Fitting a small helical binder to a CHAD domain

The site on this CHAD domain-containing protein from Chloroflexota mixes greasy and aromatic side chains with charged ones along its helices. A binder must cover the nonpolar surface without stranding charges away from water or bringing like charges together. All structures and binding effects here are model predictions, not experimental findings.

Target sequence: MSSPDLPAPATVRGVAPALIYNRMAAVRAYENILQNASLDQLHALRIEFKKLRYAVEFFREVLGEESREVIQGLKKVQDHLGDLNDARVACQLISEFLAGWELKQELLPLSERRSPKPVVDYLAAKHAERHHLMQTFPKTWEAFNSLQFRKSLANAIAVI

Starting binder, 74 residues in three helices: QEEFRLDRDDKGLIEFFRAVFKKFENSGGKASDPKERKKRLLKILDEVEELLDDDDDDDEIIKDVIDEIKELLQ

The predicted pose of the binder on its target:
């Protein structure tokens, strides 16, 4: 890989390859940490994928037809990481809700007190969803990191 | 022009920027000086950034991308 700092573009149109390859390098830098990535690191990676997708979409009018396939591939990773973050946030919110549950029930007459079990069951489902998304993310990453994706990106940029 | 309005859908802002960039590319023949072309694009990028909502997480990401474009132009 050449320097992550691409030379200044000779024309305004040349900004697109420089930006896109800079954003690609930023995303690919995460490969070394994926095996042990924290939820916070996966959230940061989601942000980097969004930056890359927006860079491609901003310049789509000057890119080749394969930019559509590039955008679709980036959205798959973005959606996976988004679903993971949504499950993470849900787990946090449900846990916070449960933390005050018994105290709130003690303020009610005995006949009005309710079991936390339906909420506990929902938390367990969200925890399982989060776990599944973490376990399956390496396969989604490998699809992004494929030769086919890299070829599509190079072909889209070559039209410039 | 009241048709240039930021909604909360980042797709709408991206599509607007694409349309402006396309018009910029198609009309660039009159301003062939590379320095003047960079100046005009920087002005457009400043106008787009003014439309972003500081409280929107996606708009902050868009701002970061625009700032990188501005850096590459300089």
């Amino acid at each position: 890989m050449s320097s992550p700092d691409l030379p200044a573009p000779a024309t305004v149109r040349g900004v697109a390859p420089a930006l896109i390859y800079n954003r690609m390098a930023a995303v690919r830098a995460y490969e070394n940490i994926l095996q042990n990535a924290s939820l916070d690191q996966l959230h940061a990676l989601r942000i980097e994928f969004k930056k890359l997708r927006y860079a491609v979409e901003f310049f789509r009018e000057v890119l080749g037809e394969e930019s559509r396939e590039v955008i679709q591939g980036l959205k798959k990773v973005q959606d996976h990481l988004g679903d993971l973050n949504d499950a993470r946030v849900a787990c946090q919110l449900i846990s916070e809700f449960l933390a005050g549950w018994e105290l709130k029930q003690e303020l009610l007459p005995l006949s009005e007190r309710r079991s936390p079990k339906p909420v506990v069951d929902y938390l367990a489902a969200k925890h399982a969803e989060r776990h599944h998304l973490m376990q399956t993310f390496p396969k989604t990453w490998e699809a992004f990191n494929s030769l086919q994706f890299r070829k599509s990106l190079a072909n889209a940029i070559a039209v410039i | 022009q009241e048709e240039f309005r930021l909604d909360r859908d980042d797709k709408g802002l991206i599509e607007f920027f694409r349309a402006v960039f396309k018009k910029f590319e198609n009309s660039g023949g009159k301003a062939s000086d590379p320095k003047e072309r960079k100046k005009r694009l920087l002005k457009i990028l400043d106008e787009v950034e003014e439309l972003l909502d500081d409280d929107d997480d996606d708009d902050e990401i868009i701002k970061d991308v625009i700032d990188e474009i501005k850096e590459l132009l300089q």

Each variant alters the binder and is compared with the best design so far, initially this starting sequence.

How does predicted binding shift, if at all, with Val65 to Asp?

Result: It shifts sharply downward. Val65, in the binder's third helix, packs against target Lys51. Aspartate might seem a natural partner for lysine, but the variant cannot be placed reliably on the target. The position probably needs nonpolar contact, and a sheltered carboxylate would pay heavily for shedding water.

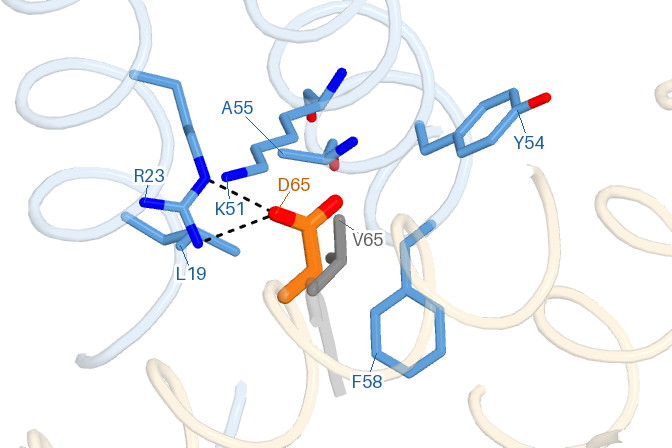
Val65 to Asp near target Lys51, Tyr54 and Ala55, with the old side chain gray, the new one orange and target residues blue. These views use one predicted model apiece and draw its polar contacts as dashes; some don't hold up in repeat predictions, and the text doesn't count them.

Is the variant with Phe17 to Ser, Arg18 to Trp and Lys38 to Tyr predicted to bind more strongly?

Result: No, it appears to bind more weakly. In the first helix, Ser17 still touches target Phe58, while Trp18 lies against target Arg60 and Glu61 without arginine's salt bridge to the latter. Tyr38, in the second helix, reaches target Leu6 and Pro7, and the binder repositions. Losing the salt bridge and an aromatic ring may both matter, but their effects cannot be separated.

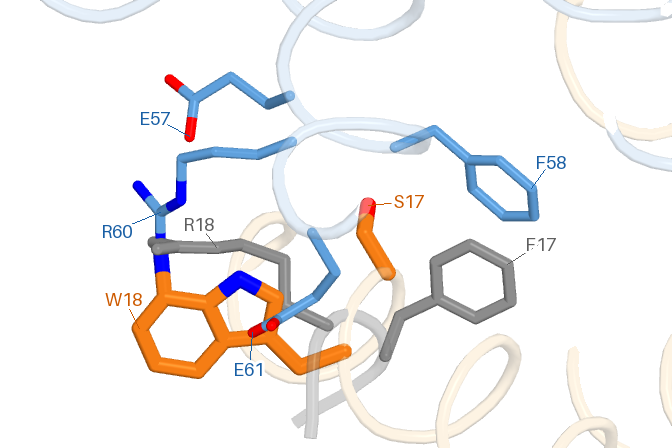
Arg18 to Trp and Phe17 to Ser near target Phe58, Arg60 and Glu61.

How is the computed favourability of binding affected by Phe17 to Leu, Asp58 to Tyr and Glu68 to Met?

Result: It goes down steeply, and no dependable complex emerges. Phe17 had packed on target Phe58, while binder Asp58 and Glu68 formed salt bridges with target Lys50 and Arg23, respectively. Removing both acids is a plausible cause, though this variant alone cannot assign blame.

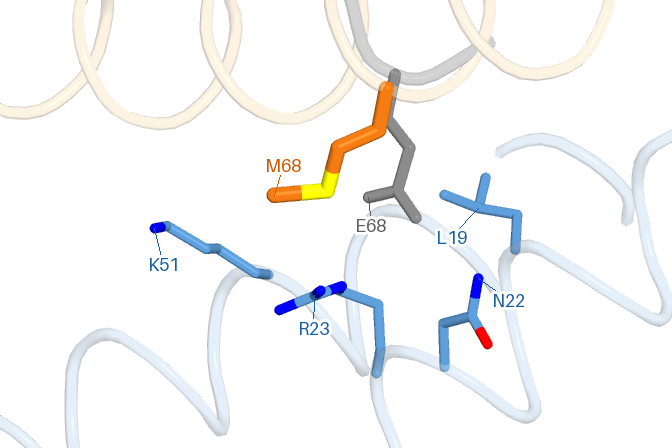
Glu68 to Met near target Leu19, Asn22 and Arg23.

Do Phe17 to Tyr, Phe21 to Glu and Glu68 to Ile affect predicted binding?

Result: They seem to: binding weakens greatly, leaving the binder's position uncertain. Tyr17 adds a hydroxyl to the ring that met target Phe58, and Ile68 cannot pair with target Arg23. Glu21 puts a charge where phenylalanine covered target Val12, Phe59 and Val62, a likely mismatch, although it is not tested alone.

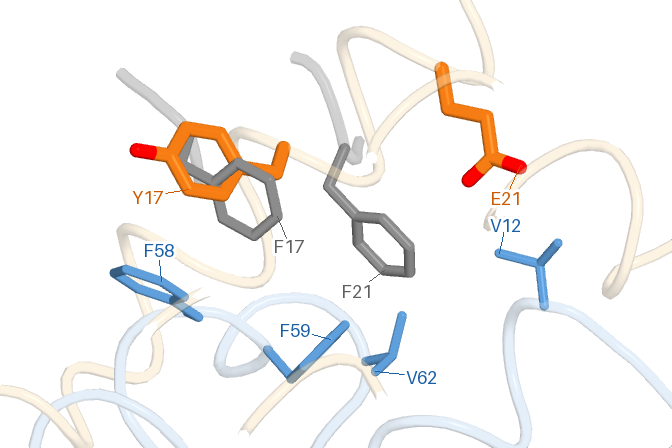
Phe21 to Glu and Phe17 to Tyr, overlaid on the earlier pose near target Val12, Phe58, Phe59 and Val62.

What does Ile14 to Tyr do to the modelled interaction?

Result: Nothing notable; the interaction holds. Ile14, in the first helix, packs on target Tyr54 and Glu57. Tyrosine instead lies against target Arg60 and hydrogen-bonds to Glu61, and as the binder shifts, its Leu13 takes up contact with Tyr54. Gains and losses apparently balance, and the starting design is retained.

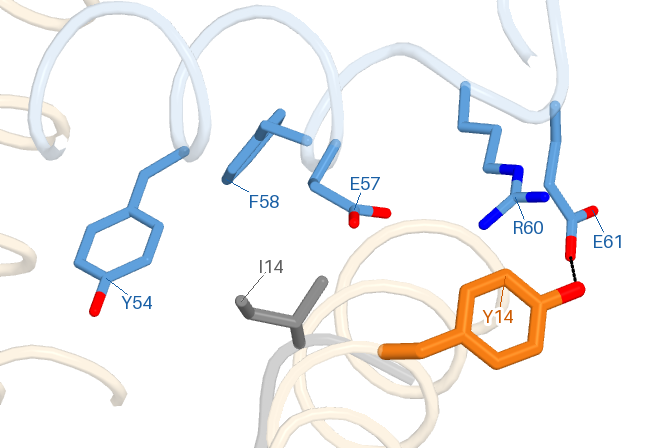
Ile14 to Tyr near target Tyr54, Glu57, Arg60 and Glu61.

How does Phe17 to Leu alter predicted recognition of the target?

Result: Recognition improves greatly. Phenylalanine touches only target Phe58, whereas leucine packs on both Tyr54 and Phe58, perhaps because a smaller, flexible side chain settles more easily between the rings. Binder Lys38 also gains a hydrogen bond to the backbone of target Pro9. The earlier loss with Leu17 thus points to the accompanying substitutions at 58 and 68. This variant becomes the best design so far.

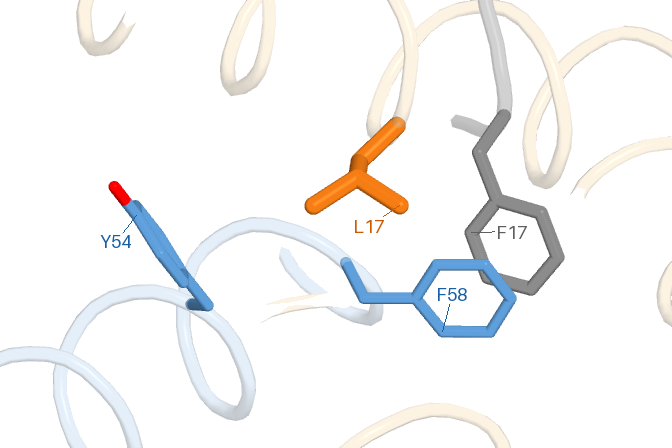
Phe17 to Leu beside target Tyr54 and Phe58.

Which way, if any, does predicted binding shift with Glu25 to Val, Ile62 to Gly and Leu72 to Gly?

Result: It shifts downward. Val25 gives up a salt bridge to target Arg13. In the third helix, Gly62 retains little of isoleucine's contact with target Tyr54, and Gly72 only grazes target Val15, where leucine also covered Ala18 and Leu19. The binder moves, and since glycine tends to destabilise helices, lost rigidity may compound the lost contacts.

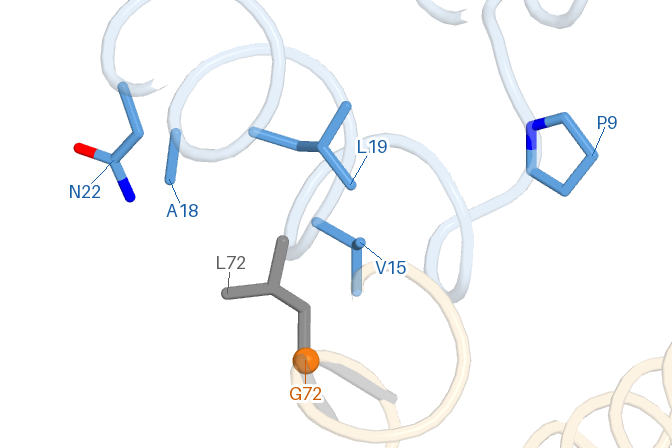
Leu72 to Gly near target Val15, Ala18 and Leu19.

Is the variant with Arg18 to Glu, Val65 to Leu and Gln74 to Asp expected to bind more strongly?

Result: No, it appears to bind far more weakly, with no trustworthy arrangement on the target. Glu18 would relieve repulsion from target Arg60 but bring an acid near Glu57 and Glu61. Leu65 may crowd the spot against target Lys51, while the binder's terminal Gln74 had hardly any contact to lose. The cause remains unresolved.

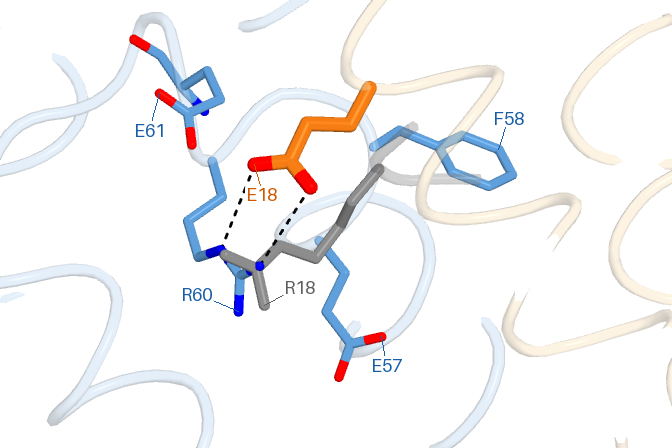
Arg18 to Glu near target Glu57, Arg60 and Glu61.

How is the computed favourability of binding affected by Arg18 to His, Ile62 to Ala and Leu72 to Ala?

Result: It goes up. His18 hydrogen-bonds to target Arg60 and Glu61, and, being mostly neutral, should avoid arginine's repulsion from Arg60. Ala62 still packs on target Tyr54, and Ala72 on Val15 and Leu19; unlike glycine, alanine keeps a methyl group and favours a helix. Binder Leu17 now packs on target Tyr54 without Phe58. No substitution can claim the gain alone, and all three join Leu17 in the best design so far.

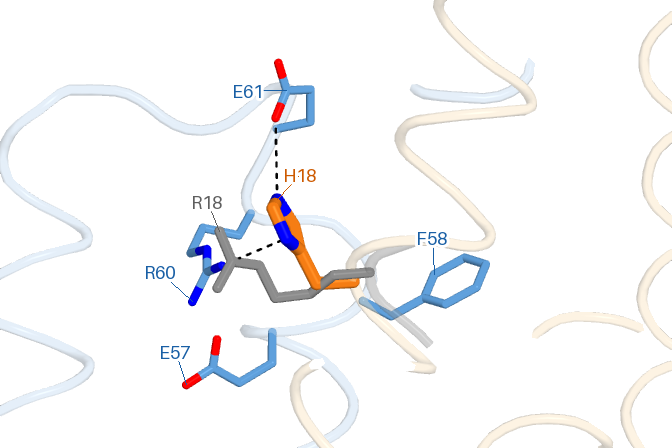
Arg18 to His near target Glu57, Arg60 and Glu61.

Do Glu2 to Lys, Phe4 to Trp and Leu73 to Met affect predicted binding?

Result: They seem to: binding weakens greatly. Position 2, in the binder's opening loop, has no lasting contact either way, while Trp4 newly reaches target Asp86 and Val89. Met73 only brushes target Val15, where leucine packed on both Val12 and Val15. That lost packing may outweigh the tryptophan's new contacts.

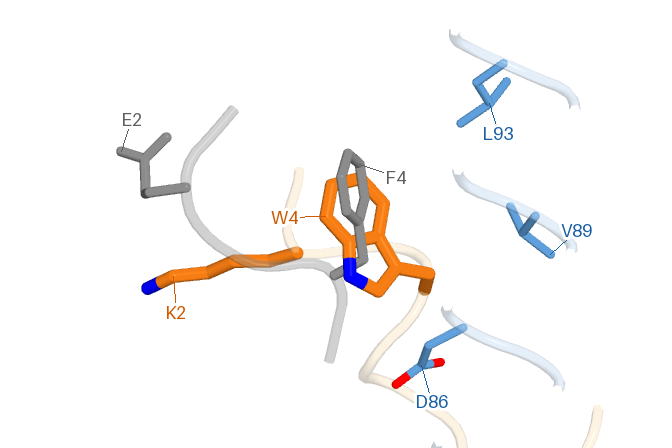
Phe4 to Trp and Glu2 to Lys, with the old binder overlaid on the new pose and target Asp86, Val89 and Leu93 drawn.

What does Phe21 to His do to the modelled interaction?

Result: It loosens the interaction considerably. Phe21, in the first helix, packs on target Val12, Phe58, Phe59 and Val62. Histidine loses Val12, keeps the others and hydrogen-bonds to the backbone of Phe58. That bond apparently cannot repay placing a smaller, polar ring in so greasy a patch.

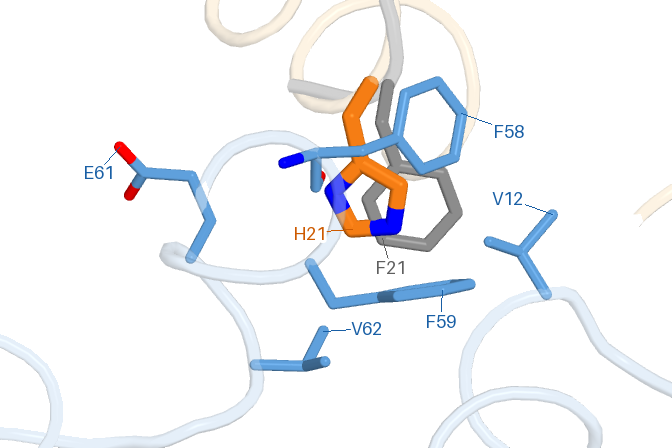
Phe21 to His among target Val12, Phe58, Phe59 and Val62.

How does Gly28 to Glu alter predicted recognition of the target?

Result: Recognition worsens greatly. Gly28, in the loop after the first helix, makes no persistent contact. Glutamate packs on target Thr11 and Val12 and hydrogen-bonds to the Val12 backbone, while binder His18 loses its bond to target Glu61. The new contacts do not explain the drop; the loop may need glycine's freedom to turn.

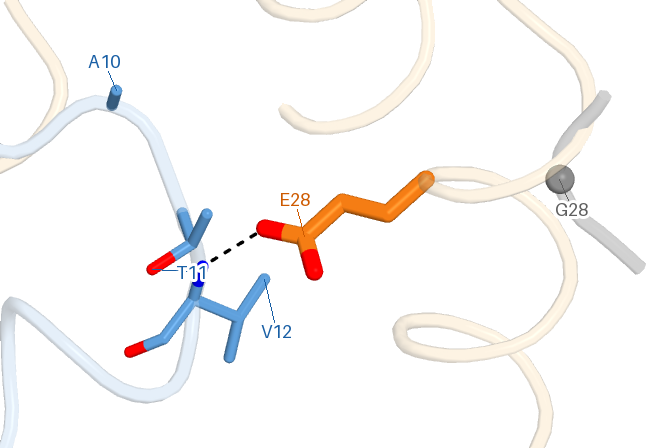
Gly28 to Glu near target Ala10, Thr11 and Val12, with the old binder overlaid on the new pose.

How does predicted binding shift, if at all, with Val65 to Ala?

Result: It shifts far downward. In this design Val65 packs on target Lys51, Tyr54 and Ala55, and alanine no longer reaches Ala55. Taken with the aspartate variant and the less conclusive leucine one, this suggests a snug space for a nonpolar side chain of valine's size.

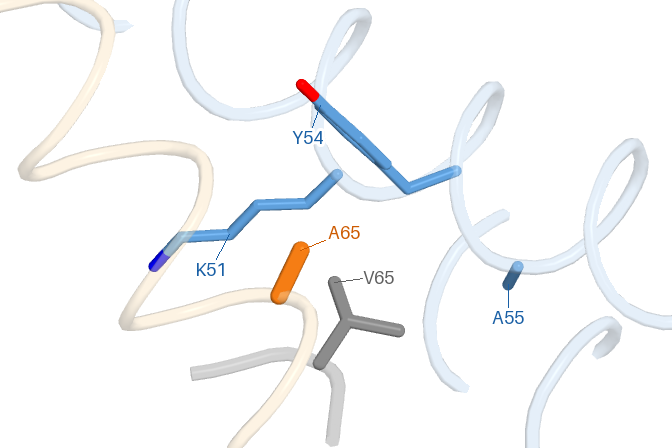
Val65 to Ala beside target Lys51, Tyr54 and Ala55.

Is the Lys22 to Arg variant predicted to bind more strongly?

Result: No, it appears to bind much more weakly. Lys22, in the first helix, rests against target Glu61. Arginine adds a salt bridge there but also brings its charge near target Arg60, and binder Lys38 loses its bond to target Pro9. Repulsion and rearrangement may together outweigh the new ion pair.

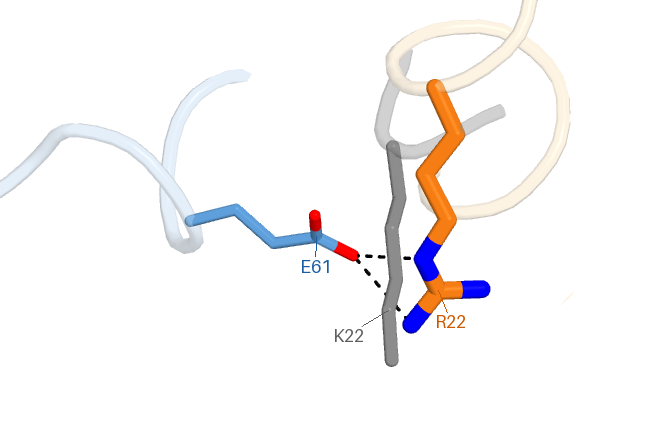
Lys22 to Arg beside target Glu61.

How is the computed favourability of binding affected by Gln1 to Tyr, Asp10 to His and Ile69 to Met?

Result: It goes down steeply, and the binding mode becomes unclear. Gln1 had no regular target partner, but Asp10, in the opening loop, hydrogen-bonded to target Tyr54 and Gln78, and Ile69, in the third helix, packed on target Leu19, Phe58 and Phe59. Replacing either the carboxylate or the compact branched side chain could be responsible.

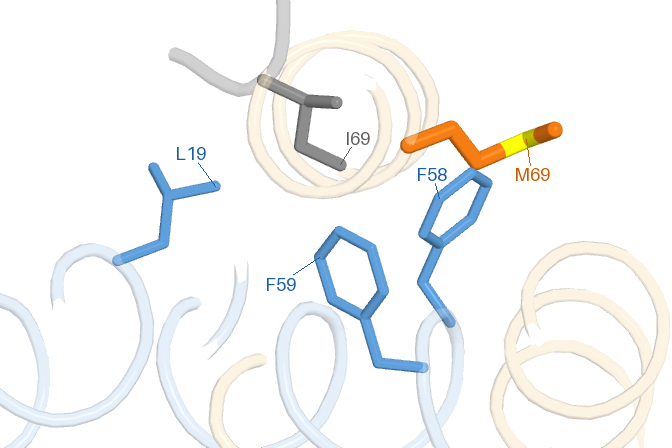
Ile69 to Met, overlaid on the earlier pose near target Leu19, Phe58 and Phe59.

Do Leu17 to Ile, Ile69 to Phe and Glu71 to Val affect predicted binding?

Result: They seem to: binding weakens greatly. Ile17 trades target Tyr54 for Phe58, while Phe69 gives up Phe58 and reaches target Val12 and Val15. Position 71 stays out of steady contact. The substitutions at 17 and 69 remain hydrophobic, so shape may be the problem, although valine at 71 could also unsettle the third helix.

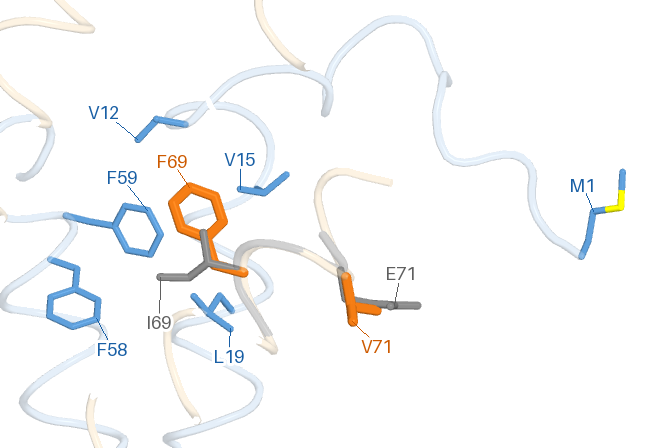
Ile69 to Phe and Glu71 to Val, with target Val12, Val15, Leu19, Phe58 and Phe59 drawn.

What do Val20 to Thr, Asp58 to Pro and Glu68 to Asn do to the modelled interaction?

Result: They loosen it severely, and no convincing complex is found. Thr20 puts a hydroxyl where valine packed on target Phe58. The other substitutions remove the salt bridges to target Lys50 and Arg23, and proline may distort the third helix. Any of these could contribute.

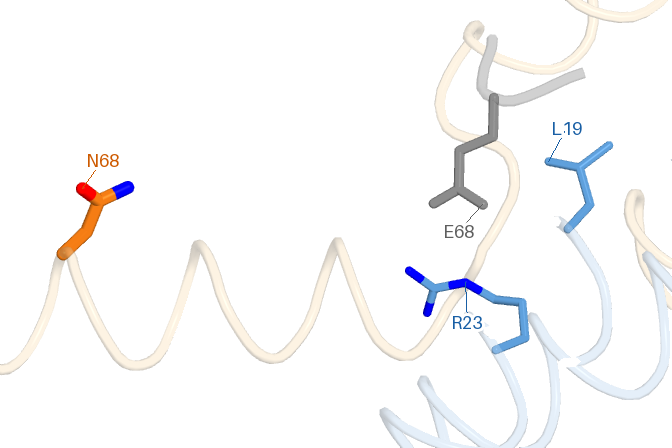
Glu68 to Asn, overlaid on the earlier pose near target Leu19 and Arg23.

The best design overall carries Phe17 to Leu, Arg18 to His, Ile62 to Ala and Leu72 to Ala. It is predicted to bind far better than the start, with a confidently modelled interface.

Final sequence: QEEFRLDRDDKGLIEFLHAVFKKFENSGGKASDPKERKKRLLKILDEVEELLDDDDDDDEIAKDVIDEIKEALQ

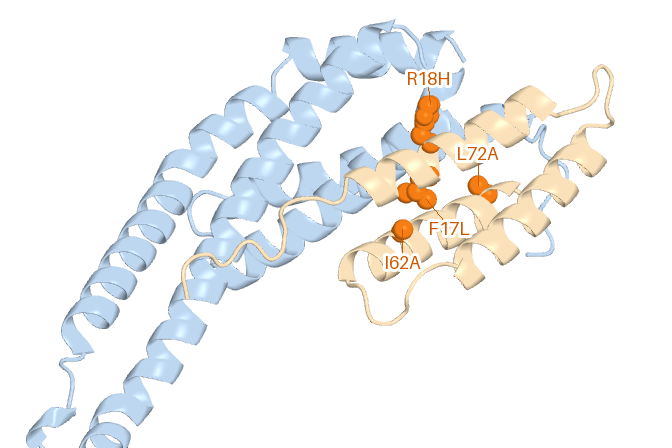
The final complex, with the target pale blue, the binder pale orange and side chains that differ from the start as orange spheres.

The predictions favour a closely fitted nonpolar centre. Single substitutions give the firmest guidance: leucine at binder position 17 against target Tyr54, phenylalanine at 21 over target Val12, Phe58, Phe59 and Val62, and valine at 65 against target Lys51, Tyr54 and Ala55. Combined substitutions more tentatively support isoleucine at 69 and leucine at 73, with alanine sufficient at 62 and 72. Position 14 accepts isoleucine or tyrosine.

Around this centre, the predictions favour histidine at binder position 18 beside target Arg60 and Glu61, and keeping Lys22 and Gly28. Binder Asp10, Glu25, Asp58 and Glu68 are worth retaining for their polar contacts, though none is tested alone. The changes to avoid are polar or undersized side chains at 21 and 65, and probably glycine within the third helix or extra positive charge near target Arg60.